# Mutating a nanobody against a LysR family regulator

The target was a LysR family transcriptional regulator from Alphaproteobacteria, possibly a single domain of it.

Target sequence: MRCILNTNKKKLIKIRIQIKNEFYIGPGKILLLEKIGEKGSISKAAESIGLSYKKAWKLIDELNRYSSKKLVYAKSGGKGVRGSQLTNEGKTFINIFRNIESKLTKLTIKEKKDLESLFSDI

Starting nanobody, numbered sequentially rather than by an antibody scheme: QVQLVESGGGLVQVGGSLRLSCVVSGSTFDTYIVGWYRQAPGKRREMVADITNVGIATYAGSVKGRFTISRDNAKKTSYLQMNNVKPEDTGVYYCRLFGLSDYWGQGTQVTVSS

Structure prediction before any mutation:
Amino acid sequence: MRCILNTNKKKLIKIRIQIKNEFYIGPGKILLLEKIGEKGSISKAAESIGLSYKKAWKLIDELNRYSSKKLVYAKSGGKGVRGSQLTNEGKTFINIFRNIESKLTKLTIKEKKDLESLFSDI
Amino acid sequence: QVQLVESGGGLVQVGGSLRLSCVVSGSTFDTYIVGWYRQAPGKRREMVADITNVGIATYAGSVKGRFTISRDNAKKTSYLQMNNVKPEDTGVYYCRLFGLSDYWGQGTQVTVSS
Repeated sequence: MRCILNTNKKKLIKIRIQIKNEFYIGPGKILLLEKIGEKGSISKAAESIGLSYKKAWKLIDELNRYSSKKLVYAKSGGKGVRGSQLTNEGKTFINIFRNIESKLTKLTIKEKKDLESLFSDI
Repeated sequence: QVQLVESGGGLVQVGGSLRLSCVVSGSTFDTYIVGWYRQAPGKRREMVADITNVGIATYAGSVKGRFTISRDNAKKTSYLQMNNVKPEDTGVYYCRLFGLSDYWGQGTQVTVSS
């Protein structure tokens, strides 16, 4: 299976997983975490995906609240919460989600001919 | 049981290159992040690089631009390509799988000689 990584292409599927009654994980939260790992900053990560800092912080707070261990932490030595880093638990969370996504993409590719047969000449 | 076996260590001259391998058995491998760590005598074990299932790699500042981590999920193997090695790169290099569980290899010695 090939992972579809692109700056301008849509993924074949989008998944949203209910973890608890009021807690869902989807591509938005995962993308935010990935950008935090890349940029080292919640503020820069939010900016890179068009999210306000306040909204990004709310999402991170929710993730950390539901997790048994924090997924994101502030770097020490800063005079605010401008430096941030993924914990190993945060990296693990992203890895699990992307692995699920990969397996479902493989299944979709394998089975999609039946769906395509319903949509001639597309 | 999960086993991690590092290989490829040895003596290398300053400025030279070395490729470390970590072969994993007894796990699904593709559900784990693979990391390489090192420990010089008298120092704490430090992260060198790690790589996610989808190929996103992170490097310590001291090795960025010189070392490359990779993984081959079909072979359940990770590689650490070490280029332009320096004396400070001397130490025991450990492979790590981390995720829901945490596994370490026994390590392979890398010695950089002038």

All structures and binding effects described here were computed, not measured.

## Step 1: p.Phe98Leu and p.Gly99Ser

In the binder's CDR3, Phe98 rested against target Asn88, and Gly99 grazed target Thr92. The sequence containing p.Phe98Leu and p.Gly99Ser was predicted to bind more loosely than the starting design, which remained the running best.

The variant could not be placed reliably on the target. A serine may have crowded a spot where glycine had no side chain, but either mutation could have been responsible.

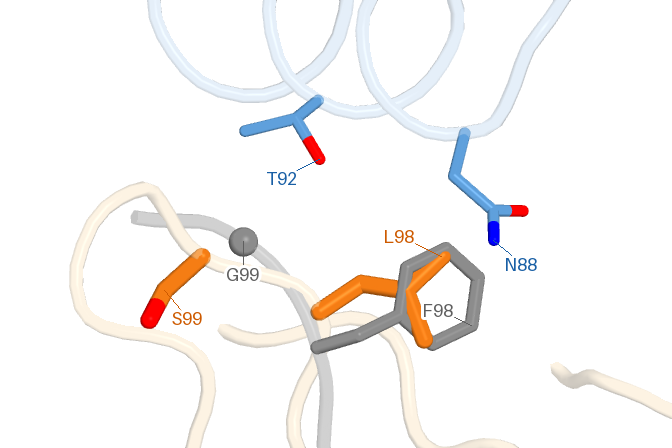
The p.Phe98Leu and p.Gly99Ser mutations near target Asn88 and Thr92, with old side chains in gray, new ones in orange and target residues in blue. Only one of the repeated predictions is pictured each time, with dashes for its possible hydrogen bonds; the text follows the consensus of the predictions, so the two can differ.

## Step 2: p.Asp50Lys and p.Gly99Ala

Binder Asp50, in CDR2, formed a salt bridge with target Lys91, while Gly99 lay at the edge of target Thr92. Engineered into the running best, p.Asp50Lys and p.Gly99Ala loosened predicted binding and were dropped.

No dependable pose emerged. Lysine would have replaced an attraction with two facing positive charges, a plausible cause, although the alanine may also have contributed.

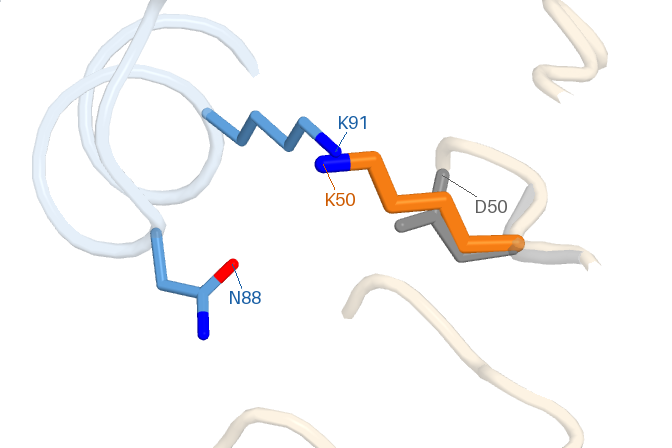
The p.Asp50Lys mutation near target Asn88 and Lys91, with the variant laid onto the earlier pose.

## Step 3: p.Tyr32Trp and p.Phe98Ser

Binder Tyr32, in CDR1, only brushed target Asn95, and Phe98 leaned on target Asn88. The computed effect of p.Tyr32Trp and p.Phe98Ser on binding, judged against the running best, was a reduction, so neither was kept.

The binding position was again uncertain. Serine offered little surface to cover Asn88, and tryptophan added bulk, but their effects could not be separated.

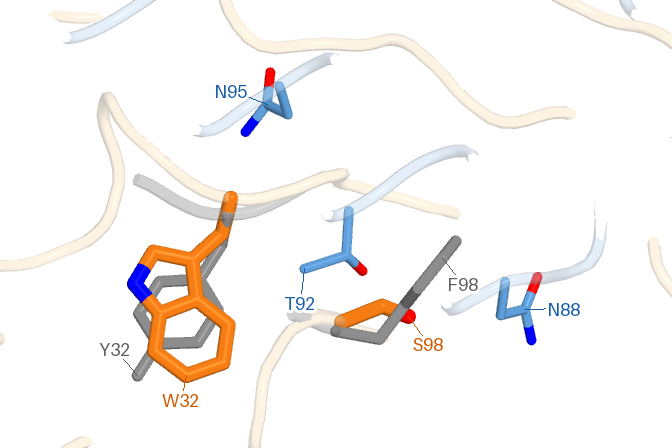
The p.Phe98Ser and p.Tyr32Trp mutations, laid onto the earlier pose beside target Asn88, Thr92 and Asn95.

## Step 4: p.Asp30Thr, p.Asn53Thr and p.Phe98Tyr

Binder Asp30 in CDR1 skimmed target Asn99, Asn53 in CDR2 made a backbone hydrogen bond to target Asn95, and Phe98 met target Asn88. The variant with p.Asp30Thr, p.Asn53Thr and p.Phe98Tyr was predicted to bind about as strongly as the running best, which stayed in place.

Thr30 gained a backbone hydrogen bond to Asn99. Thr53 kept the backbone bond, added another hydrogen bond to Asn95 and pressed against Asn99, while Tyr98 still covered Asn88. Binder Val54 reached target Arg98, but binder Thr31 lost its backbone bond to Asn95, perhaps offsetting the gains.

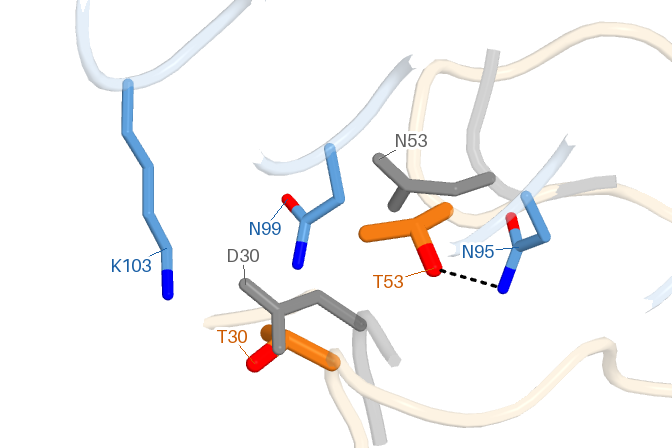
The p.Asn53Thr and p.Asp30Thr mutations with target Asn95, Asn99 and Lys103.

## Step 5: p.Ile33Glu

Binder Ile33, in CDR1, packed against target Lys91 and Asn95. The predicted affinity of the p.Ile33Glu variant, set against the running best, came out behind, and the mutation was discarded.

There was no trustworthy pose to inspect. Glutamate might seem a natural partner for Lys91, but binder Asp50 already paired with that lysine. A second carboxylate was probably costly to strip of water in this snug position.

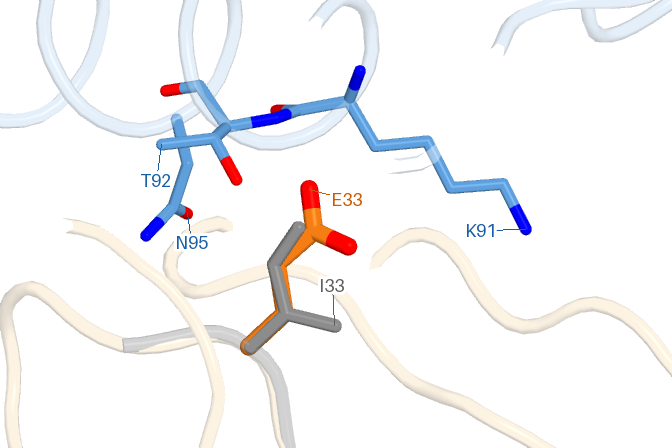
The p.Ile33Glu variant laid onto the earlier pose, with target Lys91, Thr92 and Asn95.

## Step 6: p.Tyr32His and p.Asn53Ser

Binder Tyr32 had only a glancing contact with target Asn95, which Asn53 held through a backbone hydrogen bond. The sequence containing p.Tyr32His and p.Asn53Ser bound more tightly in the prediction and became the running best.

His32 remained peripheral. Ser53 kept the backbone bond and added hydrogen bonds to target Asn95 and Asn99, and binder Val54 settled against target Arg98. A hydroxyl suits asparagine amides, which both donate and accept hydrogen bonds. That may have helped, though the histidine's share was unknown and similar gains with Thr53 had brought no net benefit in step 4.

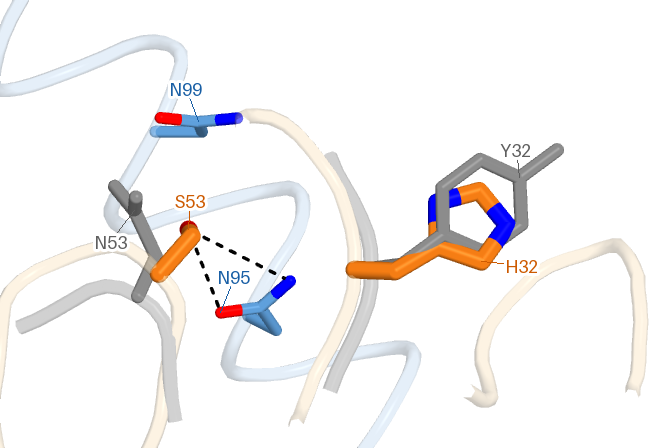
The p.Asn53Ser and p.Tyr32His mutations with target Asn95 and Asn99.

## Step 7: p.Thr52Ile

Binder Thr52, in CDR2, made scant contact with target Asn95. Engineered into the running best, p.Thr52Ile tightened predicted binding and was carried forward.

Ile52 packed against target Lys91 and Ile94, and the pose shifted. Binder Thr31 lost its backbone bond to Asn95 but met target Asn99, while His32 gained a backbone bond to Asn95. Binder Ile33 traded Asn95 for target Asn88. The likely benefit was hydrophobic burial: Ile94 and the carbon stem of Lys91 offered a greasy surface that threonine had left unused.

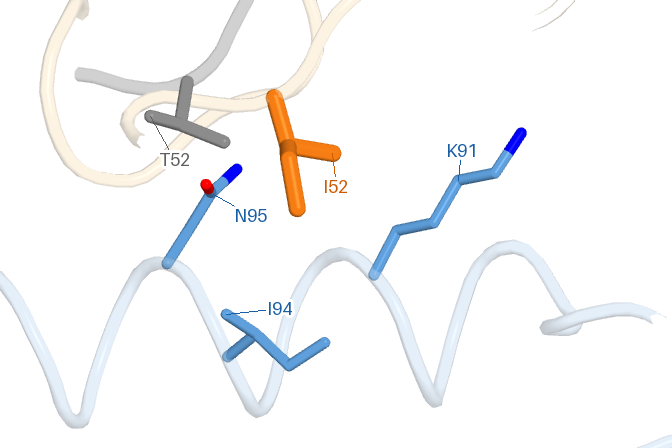
The p.Thr52Ile mutation with target Lys91, Ile94 and Asn95.

## Step 8: p.Ser53Val and p.Leu100Tyr

Binder Ser53 now made a backbone bond and a further hydrogen bond to target Asn95. Leu100, in CDR3, lay across target Thr92 and Ile96. The modelled effect of p.Ser53Val and p.Leu100Tyr on binding was a reduction, leaving the running best unchanged.

Val53 retained the backbone bond but otherwise merely rested on Asn95, and Tyr100 touched Ile96 without Thr92. Binder Asp50 gained packing on target Lys91, while Ile33 left target Asn88. The missing hydroxyl at 53 or a poorer fit at 100 could each explain the decline.

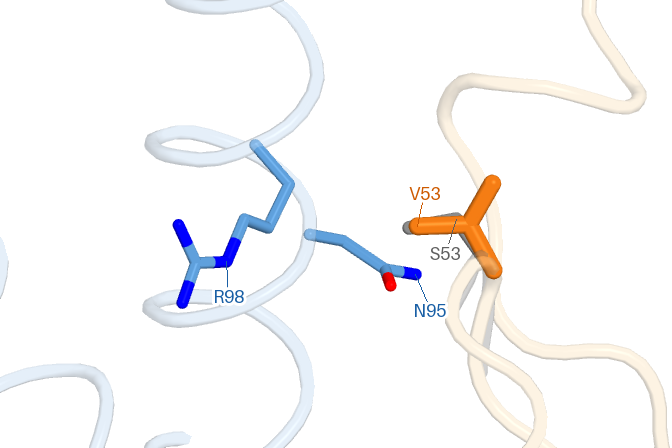
The p.Ser53Val mutation with target Asn95 and Arg98.

## Step 9: p.Ile33Thr, p.Ser53Arg and p.Phe98Val

Binder Ile33 touched target Asn88 and Lys91, Ser53 hydrogen-bonded to target Asn95, and Phe98 sat on Asn88. The variant with p.Ile33Thr, p.Ser53Arg and p.Phe98Val was predicted to bind more strongly than the running best, and replaced it.

Thr33 hydrogen-bonded to Asn95, and Val98 kept the Asn88 contact. Arg53 preserved the backbone bond, stretched along target Asn95, Arg98 and Asn99, and hydrogen-bonded to Asn99 and Ser102. Binder His32 lost its backbone bond to Asn95, and binder Thr58 its hydrogen bond to Lys91. Arginine's long stem and polar tip seemed well matched to this helical surface, but the credit belonged to the three mutations together.

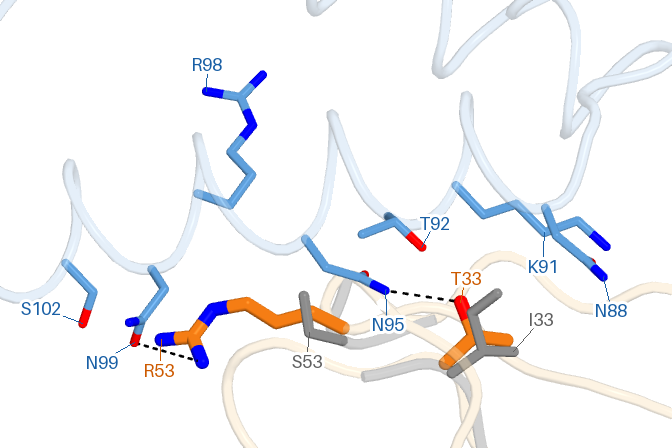
The p.Ser53Arg and p.Ile33Thr mutations with target Asn88, Lys91, Thr92, Asn95, Arg98, Asn99 and Ser102.

## Step 10: p.Ile52Phe and p.Leu100Lys

Binder Ile52 covered target Lys91 and Ile94, and Leu100 covered target Thr92 and Ile96. The predicted affinity of the variant with p.Ile52Phe and p.Leu100Lys came out far behind the running best, and both were dropped.

The model found no convincing pose. Phenylalanine may have been too bulky for isoleucine's place, while lysine would have brought a charge to a largely nonpolar contact.

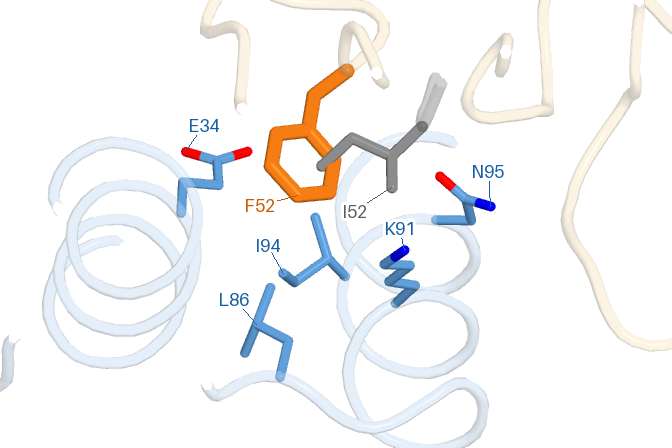
The p.Ile52Phe mutation with target Glu34, Leu86, Lys91, Ile94 and Asn95.

## Step 11: p.Val98Ile

Binder Val98 rested on target Asn88. The sequence containing p.Val98Ile was predicted to bind with essentially unchanged tightness, so valine stayed.

Ile98 made the same contact. Its extra carbon apparently found nothing useful to bury.

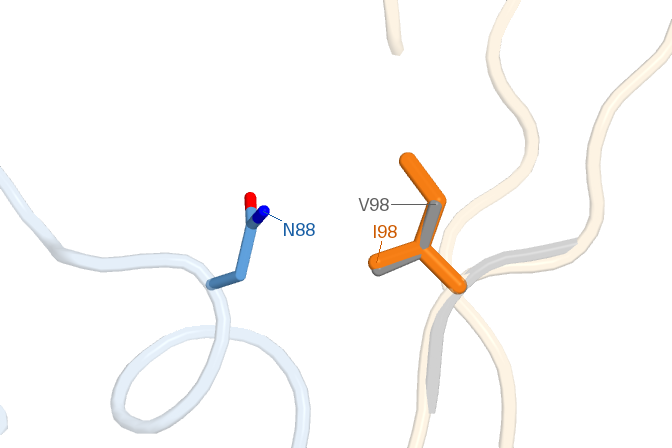
The p.Val98Ile mutation beside target Asn88.

## Step 12: p.His32Lys, p.Ile52Ala and p.Leu100Tyr

Binder His32 grazed target Asn95, Ile52 packed against target Lys91 and Ile94, and Leu100 against target Thr92 and Ile96. Engineered into the running best, p.His32Lys, p.Ile52Ala and p.Leu100Tyr greatly loosened predicted binding, and none was retained.

The complex had no reliable pose. Alanine probably gave up the packing gained in step 7, although the other two mutations could also have hurt.

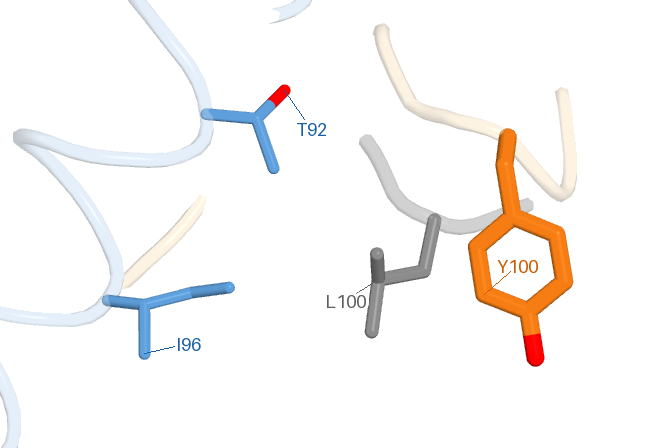
The p.Leu100Tyr mutation near target Thr92 and Ile96, with the variant laid onto the earlier pose.

## Step 13: p.Val54Ile

Binder Val54, in CDR2, lay against target Glu34 and Arg98. The computed effect of p.Val54Ile on binding, judged against the running best, was about neutral, and it was not adopted.

Ile54 touched the same pair. Either branched side chain seemed sufficient to cover the nonpolar portions of these charged residues.

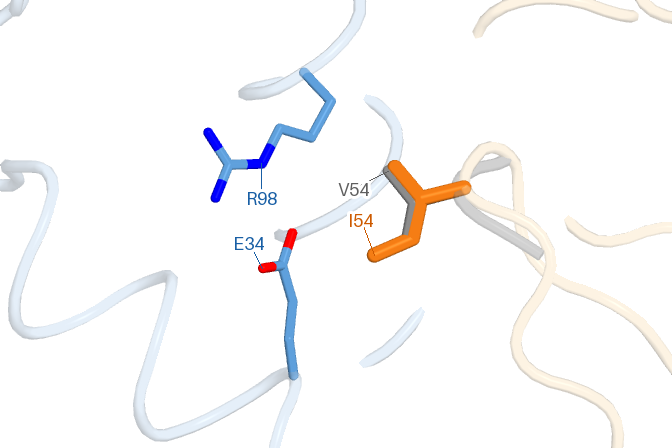
The p.Val54Ile mutation with target Glu34 and Arg98.

## Step 14: p.Thr31Ile, p.Ile52Glu and p.Leu100Tyr

Binder Thr31, in CDR1, contacted target Ile96 and Asn99. Ile52 sat on target Lys91 and Ile94, and Leu100 on target Thr92 and Ile96. The variant with p.Thr31Ile, p.Ile52Glu and p.Leu100Tyr was predicted to bind much less strongly than the running best, and was set aside.

Its placement was uncertain. Burying glutamate against Ile94 was a likely penalty despite the nearby lysine, but no single mutation could be blamed.

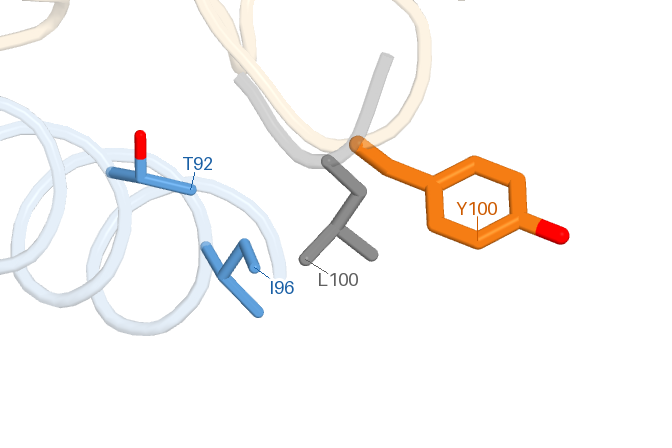
The p.Leu100Tyr mutation with target Thr92 and Ile96, shown on the earlier design's pose.

## Step 15: p.Asp30Tyr, p.Ile52Glu and p.Val98Ala

Binder Asp30 skirted target Asn95 and Asn99, Ile52 met target Lys91 and Ile94, and Val98 met target Asn88. The predicted affinity of the variant with p.Asp30Tyr, p.Ile52Glu and p.Val98Ala came out far behind, so the running best stood.

Again no credible pose appeared. Glu52 was the only mutation shared with step 14, which strengthened the suspicion against it, though Ala98 may also have lost packing.

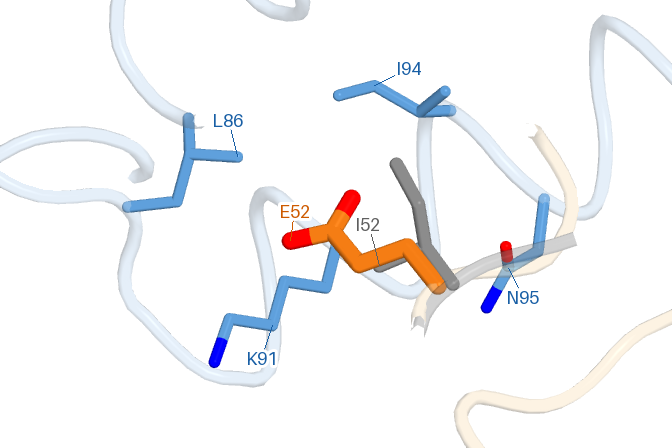
The p.Ile52Glu variant laid onto the earlier pose, with target Leu86, Lys91, Ile94 and Asn95.

## Step 16: p.Thr33Tyr

Binder Thr33 hydrogen-bonded to target Asn95. The sequence containing p.Thr33Tyr was predicted to bind far more loosely, and threonine was kept.

Tyr33 gave up that bond, instead hydrogen-bonding to target Asn88 and packing against Asn88 and Lys91. Binder His32 regained its backbone bond to Asn95, while binder Val98 lost touch with Asn88. The ring may have crowded out its neighbor, but the contacts alone did not explain so large a drop.

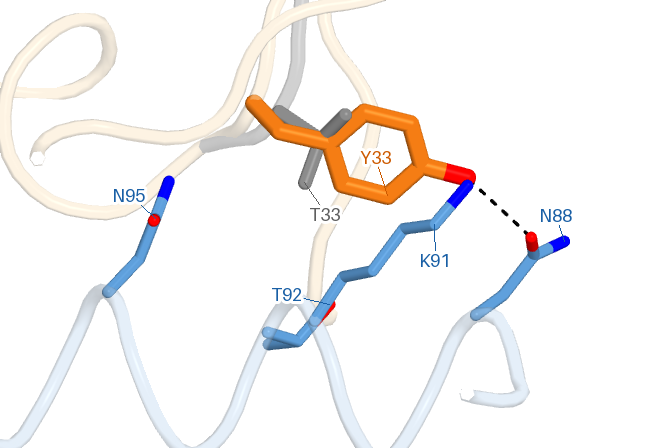
The p.Thr33Tyr mutation with target Asn88, Lys91, Thr92 and Asn95.

## What the predictions favored

The best design came from step 9 and differed from the start by p.Tyr32His, p.Ile33Thr, p.Thr52Ile, p.Asn53Arg and p.Phe98Val. It was predicted to bind far better than the starting nanobody, with a confidently modelled interface.

Final sequence: QVQLVESGGGLVQVGGSLRLSCVVSGSTFDTHTVGWYRQAPGKRREMVADIIRVGIATYAGSVKGRFTISRDNAKKTSYLQMNNVKPEDTGVYYCRLVGLSDYWGQGTQVTVSS

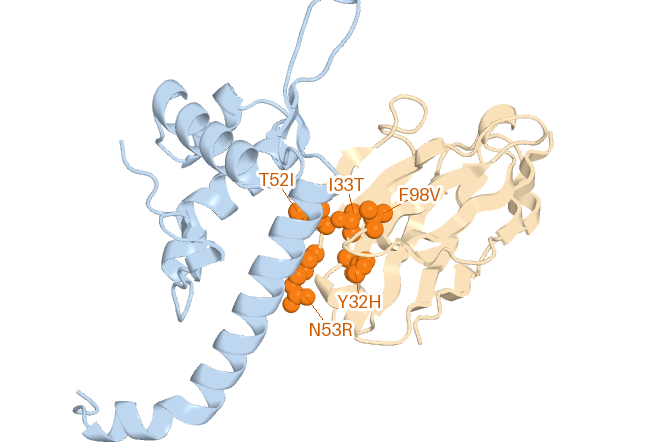
The whole final complex, with the target in pale blue, the binder in pale orange and side chains that differ from the start as orange spheres.

On this helical face, the predictions favored hydrogen bonds to the target's polar residues, flanked by modest aliphatic packing. CDR2 supplied much of both. Binder Asp50 gave target Lys91 a negative partner, and Ile52, the only improvement isolated by a single mutation, covered Lys91 and Ile94. At binder position 53, the best design used a long hydrogen-bond donor, arginine, to reach from target Asn95 to Asn99 and Ser102. At 33 it used a compact, uncharged threonine to bond with Asn95.

Around these, binder Thr31 met target Ile96 and Asn99, Leu100 covered Thr92 and Ile96, and the untested Ile56 lay against Glu34, Gly37 and Glu38. Valine and isoleucine served about equally at binder position 54, against target Glu34 and Arg98, and at 98, against target Asn88.

The clearest things to avoid were glutamate and tyrosine at binder position 33. The predictions also disfavored reversing the charge at 50, replacing Ile52 with a tiny, aromatic or acidic residue, adding a side chain at Gly99, and putting tyrosine or lysine at 100, although each of these was tested only alongside other mutations.